Client: My target is an HTH MerR-type domain-containing protein from Pseudomonadaceae, possibly just one domain of it. The site is a helical surface beside an acidic loop.

Target: MQIGELALRAGVSTRALRHYESRQLIESSRLDNGYRDYASSMVQRVLWVRELLECGFSTRQIHGLLQYLEEEEDSEGFLACLQQHLEKLVALDALQAQLTERRERLAEKIERYLPLHESLVRAPDLRPLERAHAQATLER

Starting minibinder: SKKMTKEEKISLLKKLIDHMEKNGIYNENYYRAKEVYNLVKSDDPEAKKKLKELIKALKEEYNKSIAQ

Predicted structure:
């Protein structure tokens, strides 16, 4: 099929398809007249690439995953692909924990300006060294 | 094509088992993964055969999921 039909069937733009091809994520053959021809299997590959991009994989990482799956005689290619997905999930969990910690730290700092506990009226803080020490400990 | 080292196989199988346990997945493939993990760790001569059986079973489950 030509690029326009592939774009329609996969639900992406022709610009996205040209980008995927430049990153070696999809492939075409050349007809004798020089036109590009995409196999029908490229529809599912484009959908798979799009899903992985939405999960935060880079085009380089996706290219590596495709090479694992193209090793027909190497059954360990499927395991290597699964390993990369599990590692991505662990990395995403770590980022989520980091964002939660950052949010909580900022909320504590904002309390000086906009008290979140309206029943607590803070007298002037006479312990600035304790606050600086506690802050340094949390940031380690 | 690169083959996984023994250490890479152990690490993957542990991550897979831990993920399945965290999500309450105690199906046949869970027990296969645990068996293979122990065989690989001990350099058991059956490890290679059992690993291939696990991969086949996981591929079959994956292919069923995308056919629906």
């Amino acid at each position: 099929m030509q690029i326009g039909e592939l774009a329609l069937r996969a639900g992406v733009s022709t610009r996205a398809l040209r980008h995927y091809e430049s990153r070696q994520l999809i492939e075409s053959s050349r007809l004798d007249n020089g036109y590009r021809d995409y196999a029908s299997s490229m529809v599912q590959r484009v959908l798979w690439v799009r899903e992985l991009l939405e999960c935060g994989f880079s085009t380089r990482q996706i290219h590596g995953l495709l090479q694992y799956l193209e090793e027909e005689e190497d059954s360990e290619g499927f395991l290597a692909c699964l390993q990369q997905h599990l590692e991505k999930l662990v990395a995403l969990d770590a980022l989520q924990a980091q964002l939660t910690e950052r949010r909580e730290r900022l909320a504590e700092k904002i309390e000086r300006y906009l008290p979140l506990h309206e029943s607590l009226v803070r007298a002037p803080d006479l312990r600035p060294l304790e606050r600086a020490h506690a802050q340094a400990t949390l940031e380690r | 094509s690169k083959k996984m080292t023994k250490e890479e196989k152990i690490s993957l199988l542990k991550k897979l088992i831990d993920h399945m346990e965290k999500n309450g997945i105690y199906n046949e493939n869970y027990y296969r993964a645990k068996e293979v993990y122990n065989l690989v760790k001990s350099d058991d001569p059956e490890a290679k055969k059992k690993l291939k059986e696990l991969i086949k079973a996981l591929k079959e489950e994956y292919n069923k999921s995308i056919a629906q």

Consultant: Every structure and outcome here is a computed prediction, not a measurement. Initially, binder helix 1 lies against target L79, L82, Q83 and L86, and helix 3 against S75, F78 and L79. Mutated residues are always the binder's; their contact partners are the target's.

Client: What about S to Y at position 1, L to I at 58 and K to W at 59? Loop residue S1 grazes E71 and D74; the others, in helix 3, touch F78.

Consultant: Predicted affinity falls, and no reliable pose emerges. Packing around F78 may be disturbed.

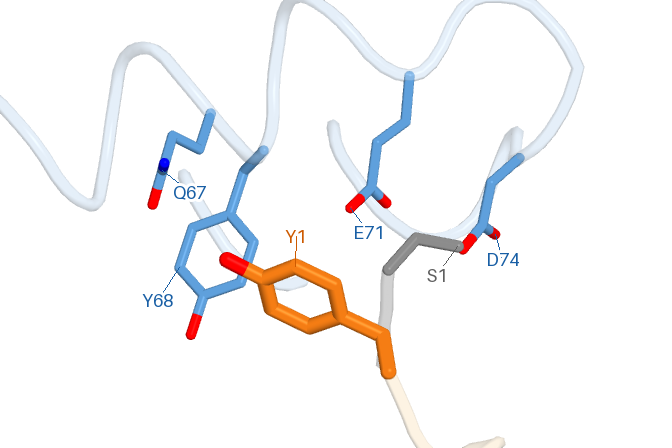
S to Y at position 1, overlaid on the earlier pose near target E71 and D74 (old side chain gray, new orange, target blue). Dashes in these pictures mark polar contacts in a single prediction; the discussion ignores those that don't recur across predictions.

Client: K to A at position 2, L to Q at 12 and K to E at 59? K2 grazes D74, L12 contacts L79 and Q83, and K59 meets F78.

Consultant: Predicted binding is greatly reduced, with no dependable pose. Glutamine may suit greasy L79 poorly, and the acidic loop may repel glutamate.

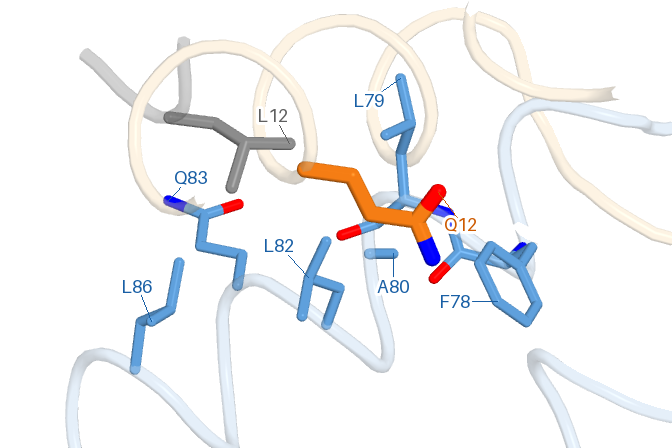
L to Q at position 12, overlaid near target L79 and Q83.

Client: L to H at position 58 and Y to F at 62, both touching F78?

Consultant: This scores far below the start and cannot be placed confidently. Polar histidine may cover F78 poorly.

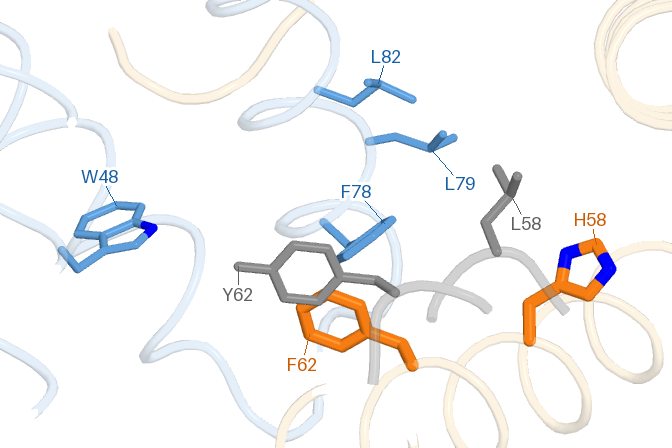
L to H at position 58 and Y to F at 62, overlaid near target F78.

Client: K to N at position 3, which grazes E76, with L to K at 58 and K to I at 59, both on F78?

Consultant: Predicted affinity falls steeply, leaving the pose uncertain. Burying a charge at 58 is a plausible cost.

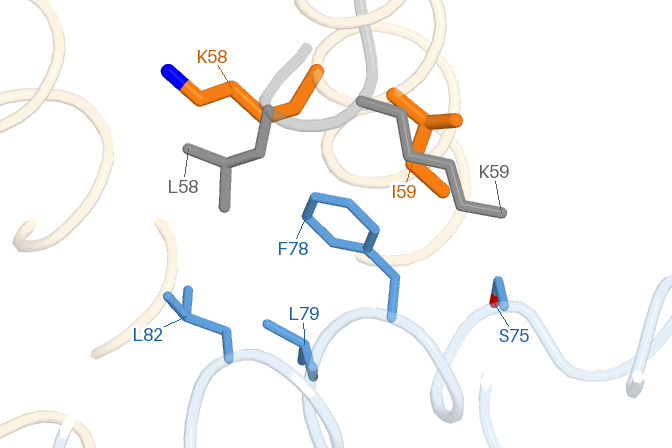
L to K at position 58 and K to I at 59, overlaid near target F78.

Client: S to D at position 1, near E71 and D74, and I to Y at 55, which rests on S75 and L79?

Consultant: It is predicted to bind more weakly, with no settled pose. Charge repulsion or tyrosine's bulk could be responsible.

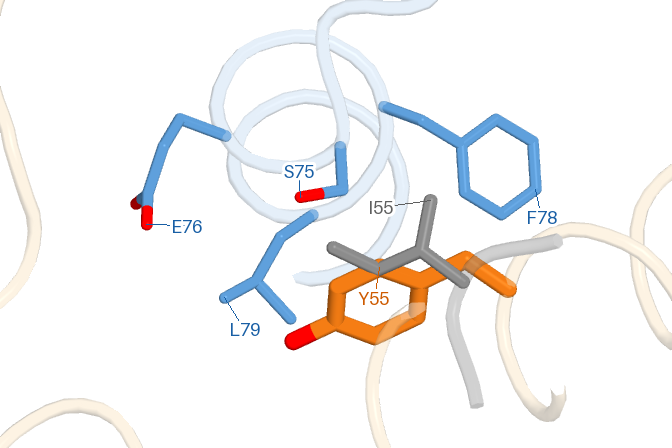
I to Y at position 55, with target S75 and L79.

Client: S to N at position 1, by the acidic loop, and Y to Q at 62, on F78?

Consultant: Predicted binding is essentially unchanged, so the start stays. N1 has no stable partner and Q62 only brushes F78, suggesting Y62 contributes little in this design.

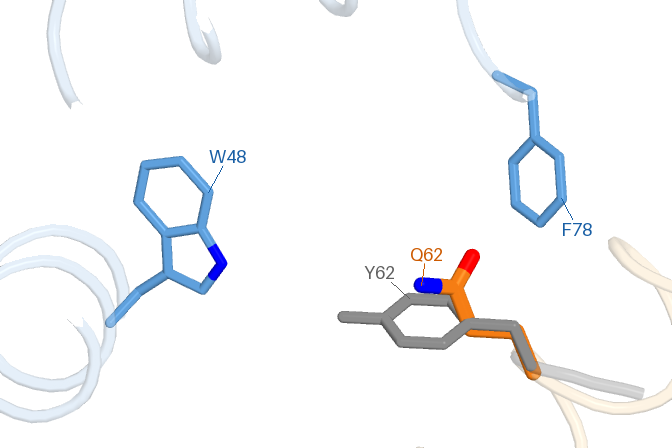
Y to Q at position 62, with target W48 and F78.

Client: L to K at position 16, on L82, and K to E at 59, on F78?

Consultant: The pair is predicted to diminish binding sharply. The pose is unresolved, but both charges probably suit their hydrophobic neighbors poorly.

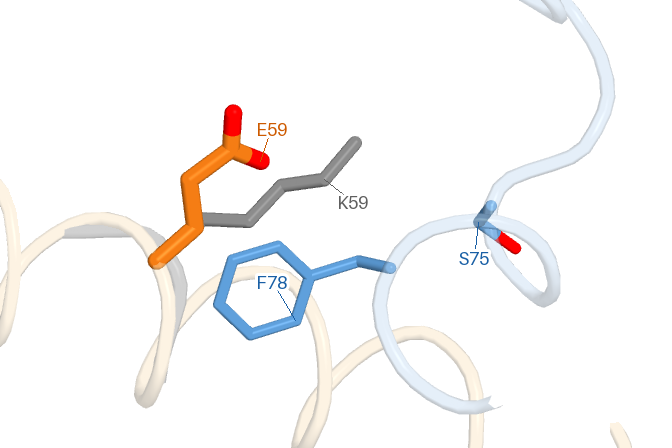
K to E at position 59, overlaid near target S75 and F78.

Client: K to V at position 2, which grazes D74, and I to V at 66, which lacks a steady partner?

Consultant: Predicted affinity rises greatly, and both mutations carry forward. V2 nestles against Y68, E76 and G77, with a backbone-to-backbone hydrogen bond to E76. V66 gains no contact, so compact, nonpolar V2 seems the likelier cause, though neither is isolated.

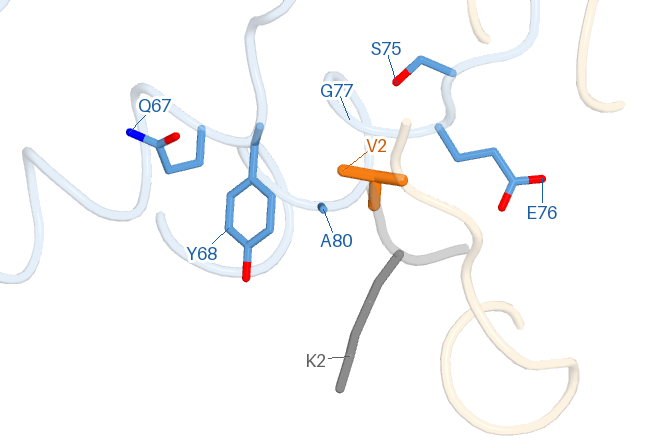
K to V at position 2, overlaid on the new pose near target Y68, E76 and G77.

Client: S to T at position 11, grazing Q83, and L to A at 39, off the interface in helix 2?

Consultant: This scores below the best design so far. Neither new residue holds a contact, and V2's hydrogen bond disappears, suggesting an indirect effect.

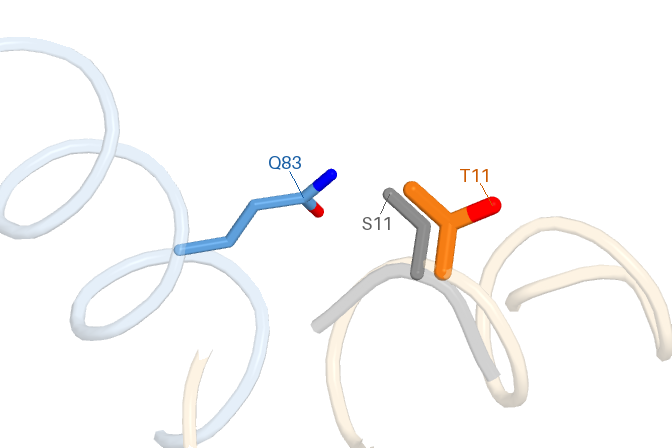
S to T at position 11, with target Q83.

Client: V to A at position 2, against Y68, E76 and G77, and E to R at 8, grazing Q83?

Consultant: Predicted binding is much reduced. A2 merely brushes E76, while R8 skims A80 and Q83. Alanine is probably too small to replace valine's packing.

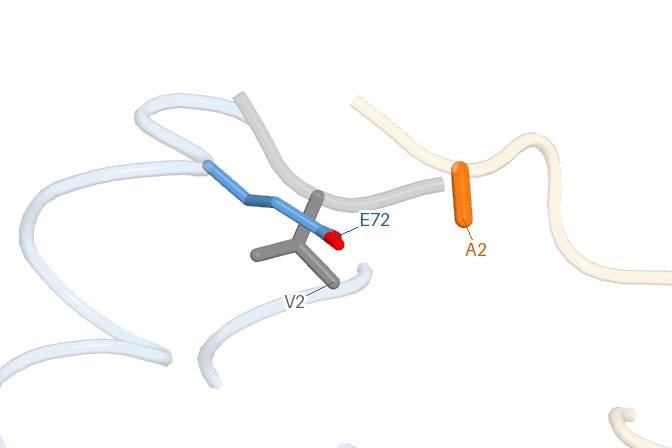
V to A at position 2, overlaid near target E72.

Client: A to T at position 33, K to R at 48 and A to Y at 67? None steadily touches the target.

Consultant: Predicted binding is improved, and all three carry forward. Only Y67, in the terminal loop, reaches the target, brushing R45 and W48. Binder L16 gains L86, and K52 and I55 gain D74, while V2 keeps only Y68. The interface may resettle, but no single mutation can be credited.

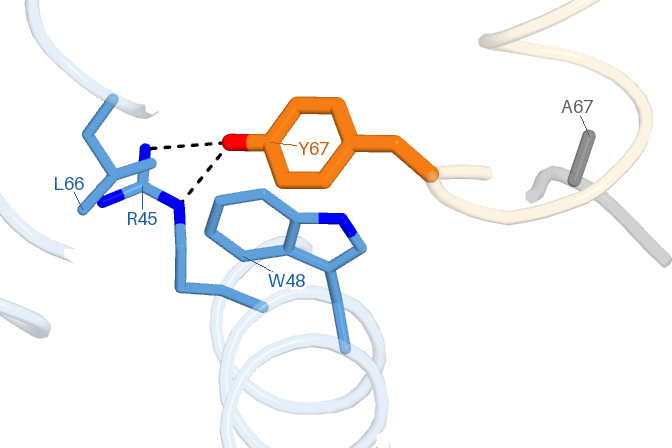
A to Y at position 67, overlaid near target R45 and W48.

Client: L to I at position 12, K to Y at 56 and Y to F at 62? L12 touches L79 and Q83, K56 touches E73 and D74, and Y62 now hydrogen-bonds to W48 and H85.

Consultant: Predicted affinity falls sharply. I12 keeps its partners, Y56 disengages, and F62 contacts W48 and F78 without hydrogen bonds. Losing both the hydroxyl and a positive charge near the acidic loop probably hurts.

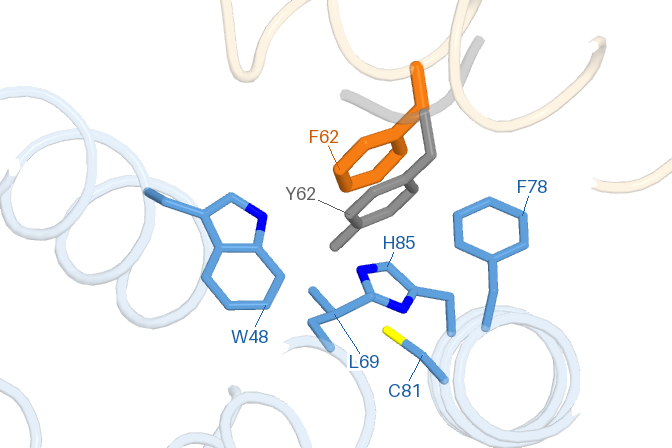
Y to F at position 62, with target W48, F78 and H85.

Client: K to L at position 9, salt-bridged to E76, and Y to F at 31, off the interface?

Consultant: It is predicted to bind far more weakly, with no trustworthy pose. Leucine cannot form that salt bridge, a likely reason.

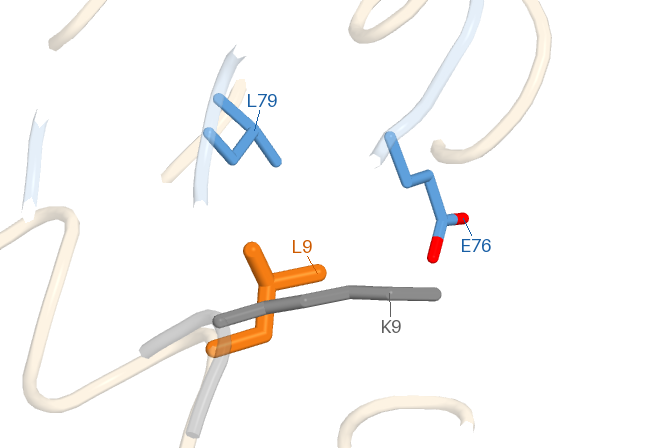
K to L at position 9, overlaid near target E76 and L79.

Client: V to Y at position 2, on Y68, and K to T at 9, paired with E76?

Consultant: Predicted binding is greatly reduced. Y2 reaches Y68, E76 and A80, but T9 holds nothing, again suggesting that the salt bridge matters.

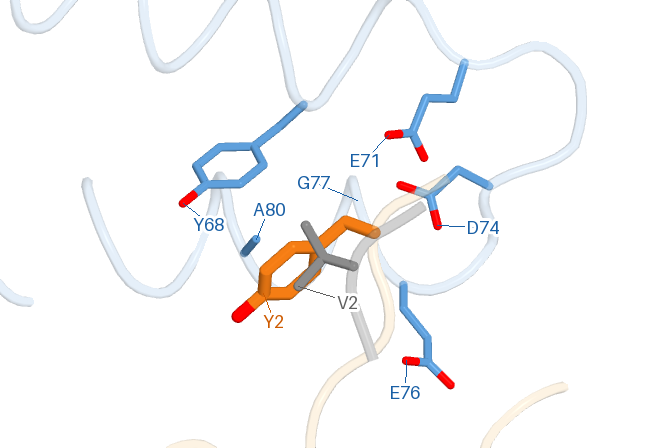
V to Y at position 2, with target Y68, E76 and A80.

Client: K to N at position 52, on D74; Y to T at 62, bonded to W48 and H85; and Y to Q at 67, grazing R45 and W48?

Consultant: This scores far below the best design so far. All three lose contact and the pose shifts, perhaps because the smaller side chains cannot reach.

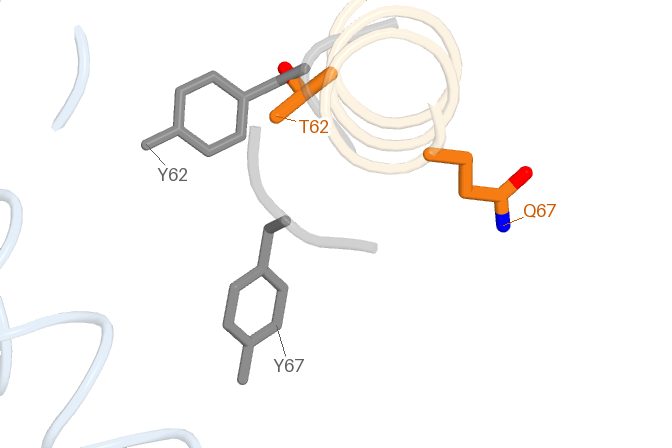
Y to T at position 62 and Y to Q at 67, overlaid with no target residue close enough to draw.

Client: K to H at position 9, paired with E76, and I to W at 55, touching D74, S75, E76, F78 and L79?

Consultant: Predicted affinity falls steeply. H9 only skims L79, and W55 lies on L79 and L82. New contacts elsewhere apparently cannot offset losing the E76 bridge and isoleucine's fit.

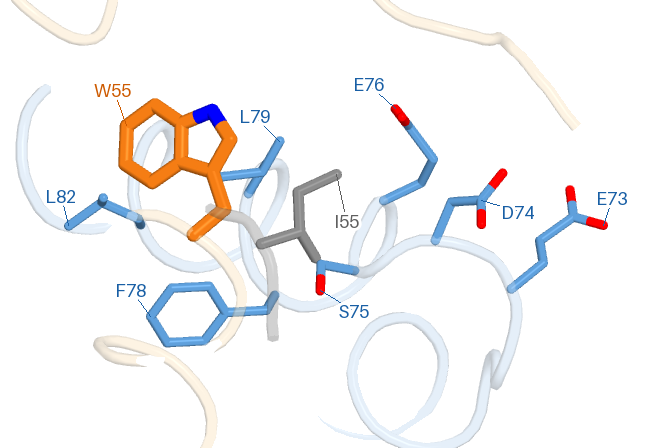
I to W at position 55, with target F78, L79 and L82.

Client: L to H at position 51, grazing E76 and L79, and Y to F at 67, grazing R45 and W48?

Consultant: These are predicted to diminish binding greatly. F67 settles against R45, L66 and L69, but H51 disengages and binder K52 and I55 lose D74, which may outweigh the gain.

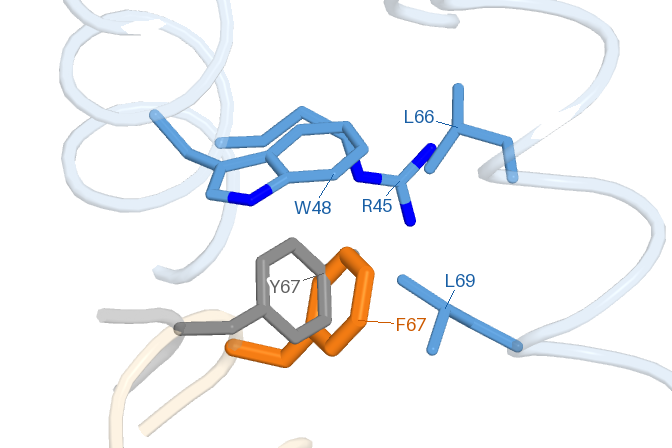
Y to F at position 67, with target R45, L66 and L69.

Client: K to D at position 52, K to R at 56 and Y to N at 67? Both lysines touch D74; Y67 skims R45 and W48.

Consultant: Predicted binding is much reduced. D52 hydrogen-bonds to S75, but R56 and N67 lack partners, and binder K59 loses its bond to L69's backbone. The acidic loop may repel aspartate.

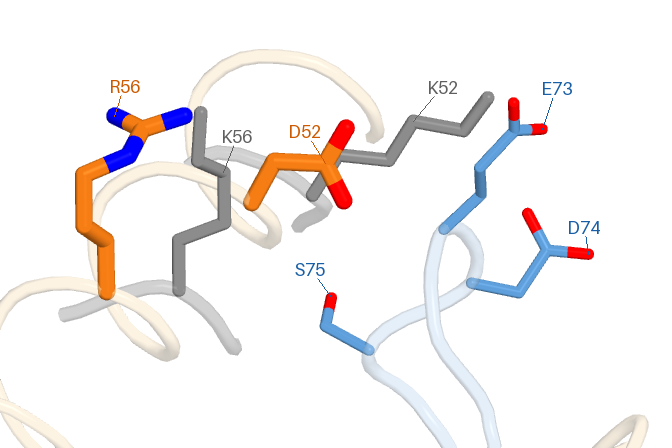
K to D at position 52 and K to R at 56, with target E73, D74 and S75.

Client: V to I at position 2, on Y68, and Y to K at 67, beside R45 and W48?

Consultant: It is predicted to bind far more weakly. I2 retains Y68, K67 has no steady partner, and helix 3 loses acidic-loop contacts. The local changes do not explain so large a drop.

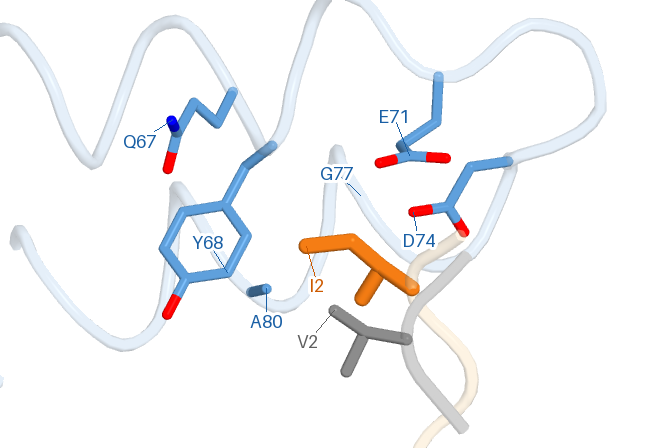
V to I at position 2, with target Y68 and G77.

Client: Which design is best overall?

Consultant: The one combining K to V at position 2, A to T at 33, K to R at 48, I to V at 66 and A to Y at 67. It scores far above the start, with a confidently predicted interface.

Final design: SVKMTKEEKISLLKKLIDHMEKNGIYNENYYRTKEVYNLVKSDDPEARKKLKELIKALKEEYNKSVYQ

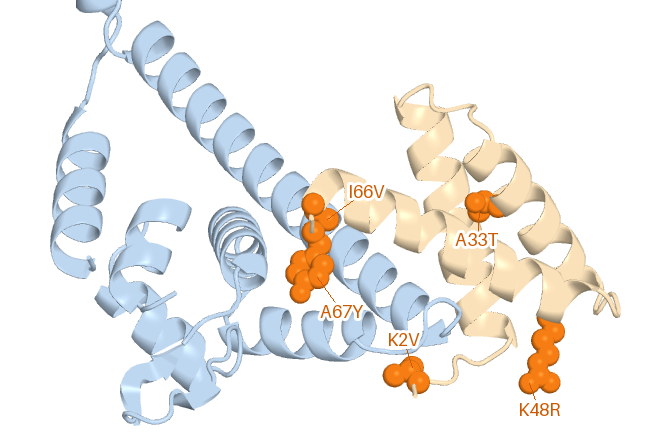
The final complex, with target pale blue, binder pale orange and mutated side chains as orange spheres.

Client: What does this target want from a binder?

Consultant: The predictions favor aliphatic side chains at binder positions 12, 16, 55 and 58, covering target F78, L79, L82 and L86, and valine at 2 against Y68. They favor lysine at 9 for E76, lysines at 52, 56 and 59 along the acidic loop, and, in the final pose, tyrosine at 62 for W48 and H85. Tyrosine at 67 may help despite its light contact.

They disfavor polar or charged replacements at 12, 16 and 58, bulky rings at 55, acids facing the acidic loop, and losing the E76 salt bridge. Because the mutations come in groups, each preference remains an inference.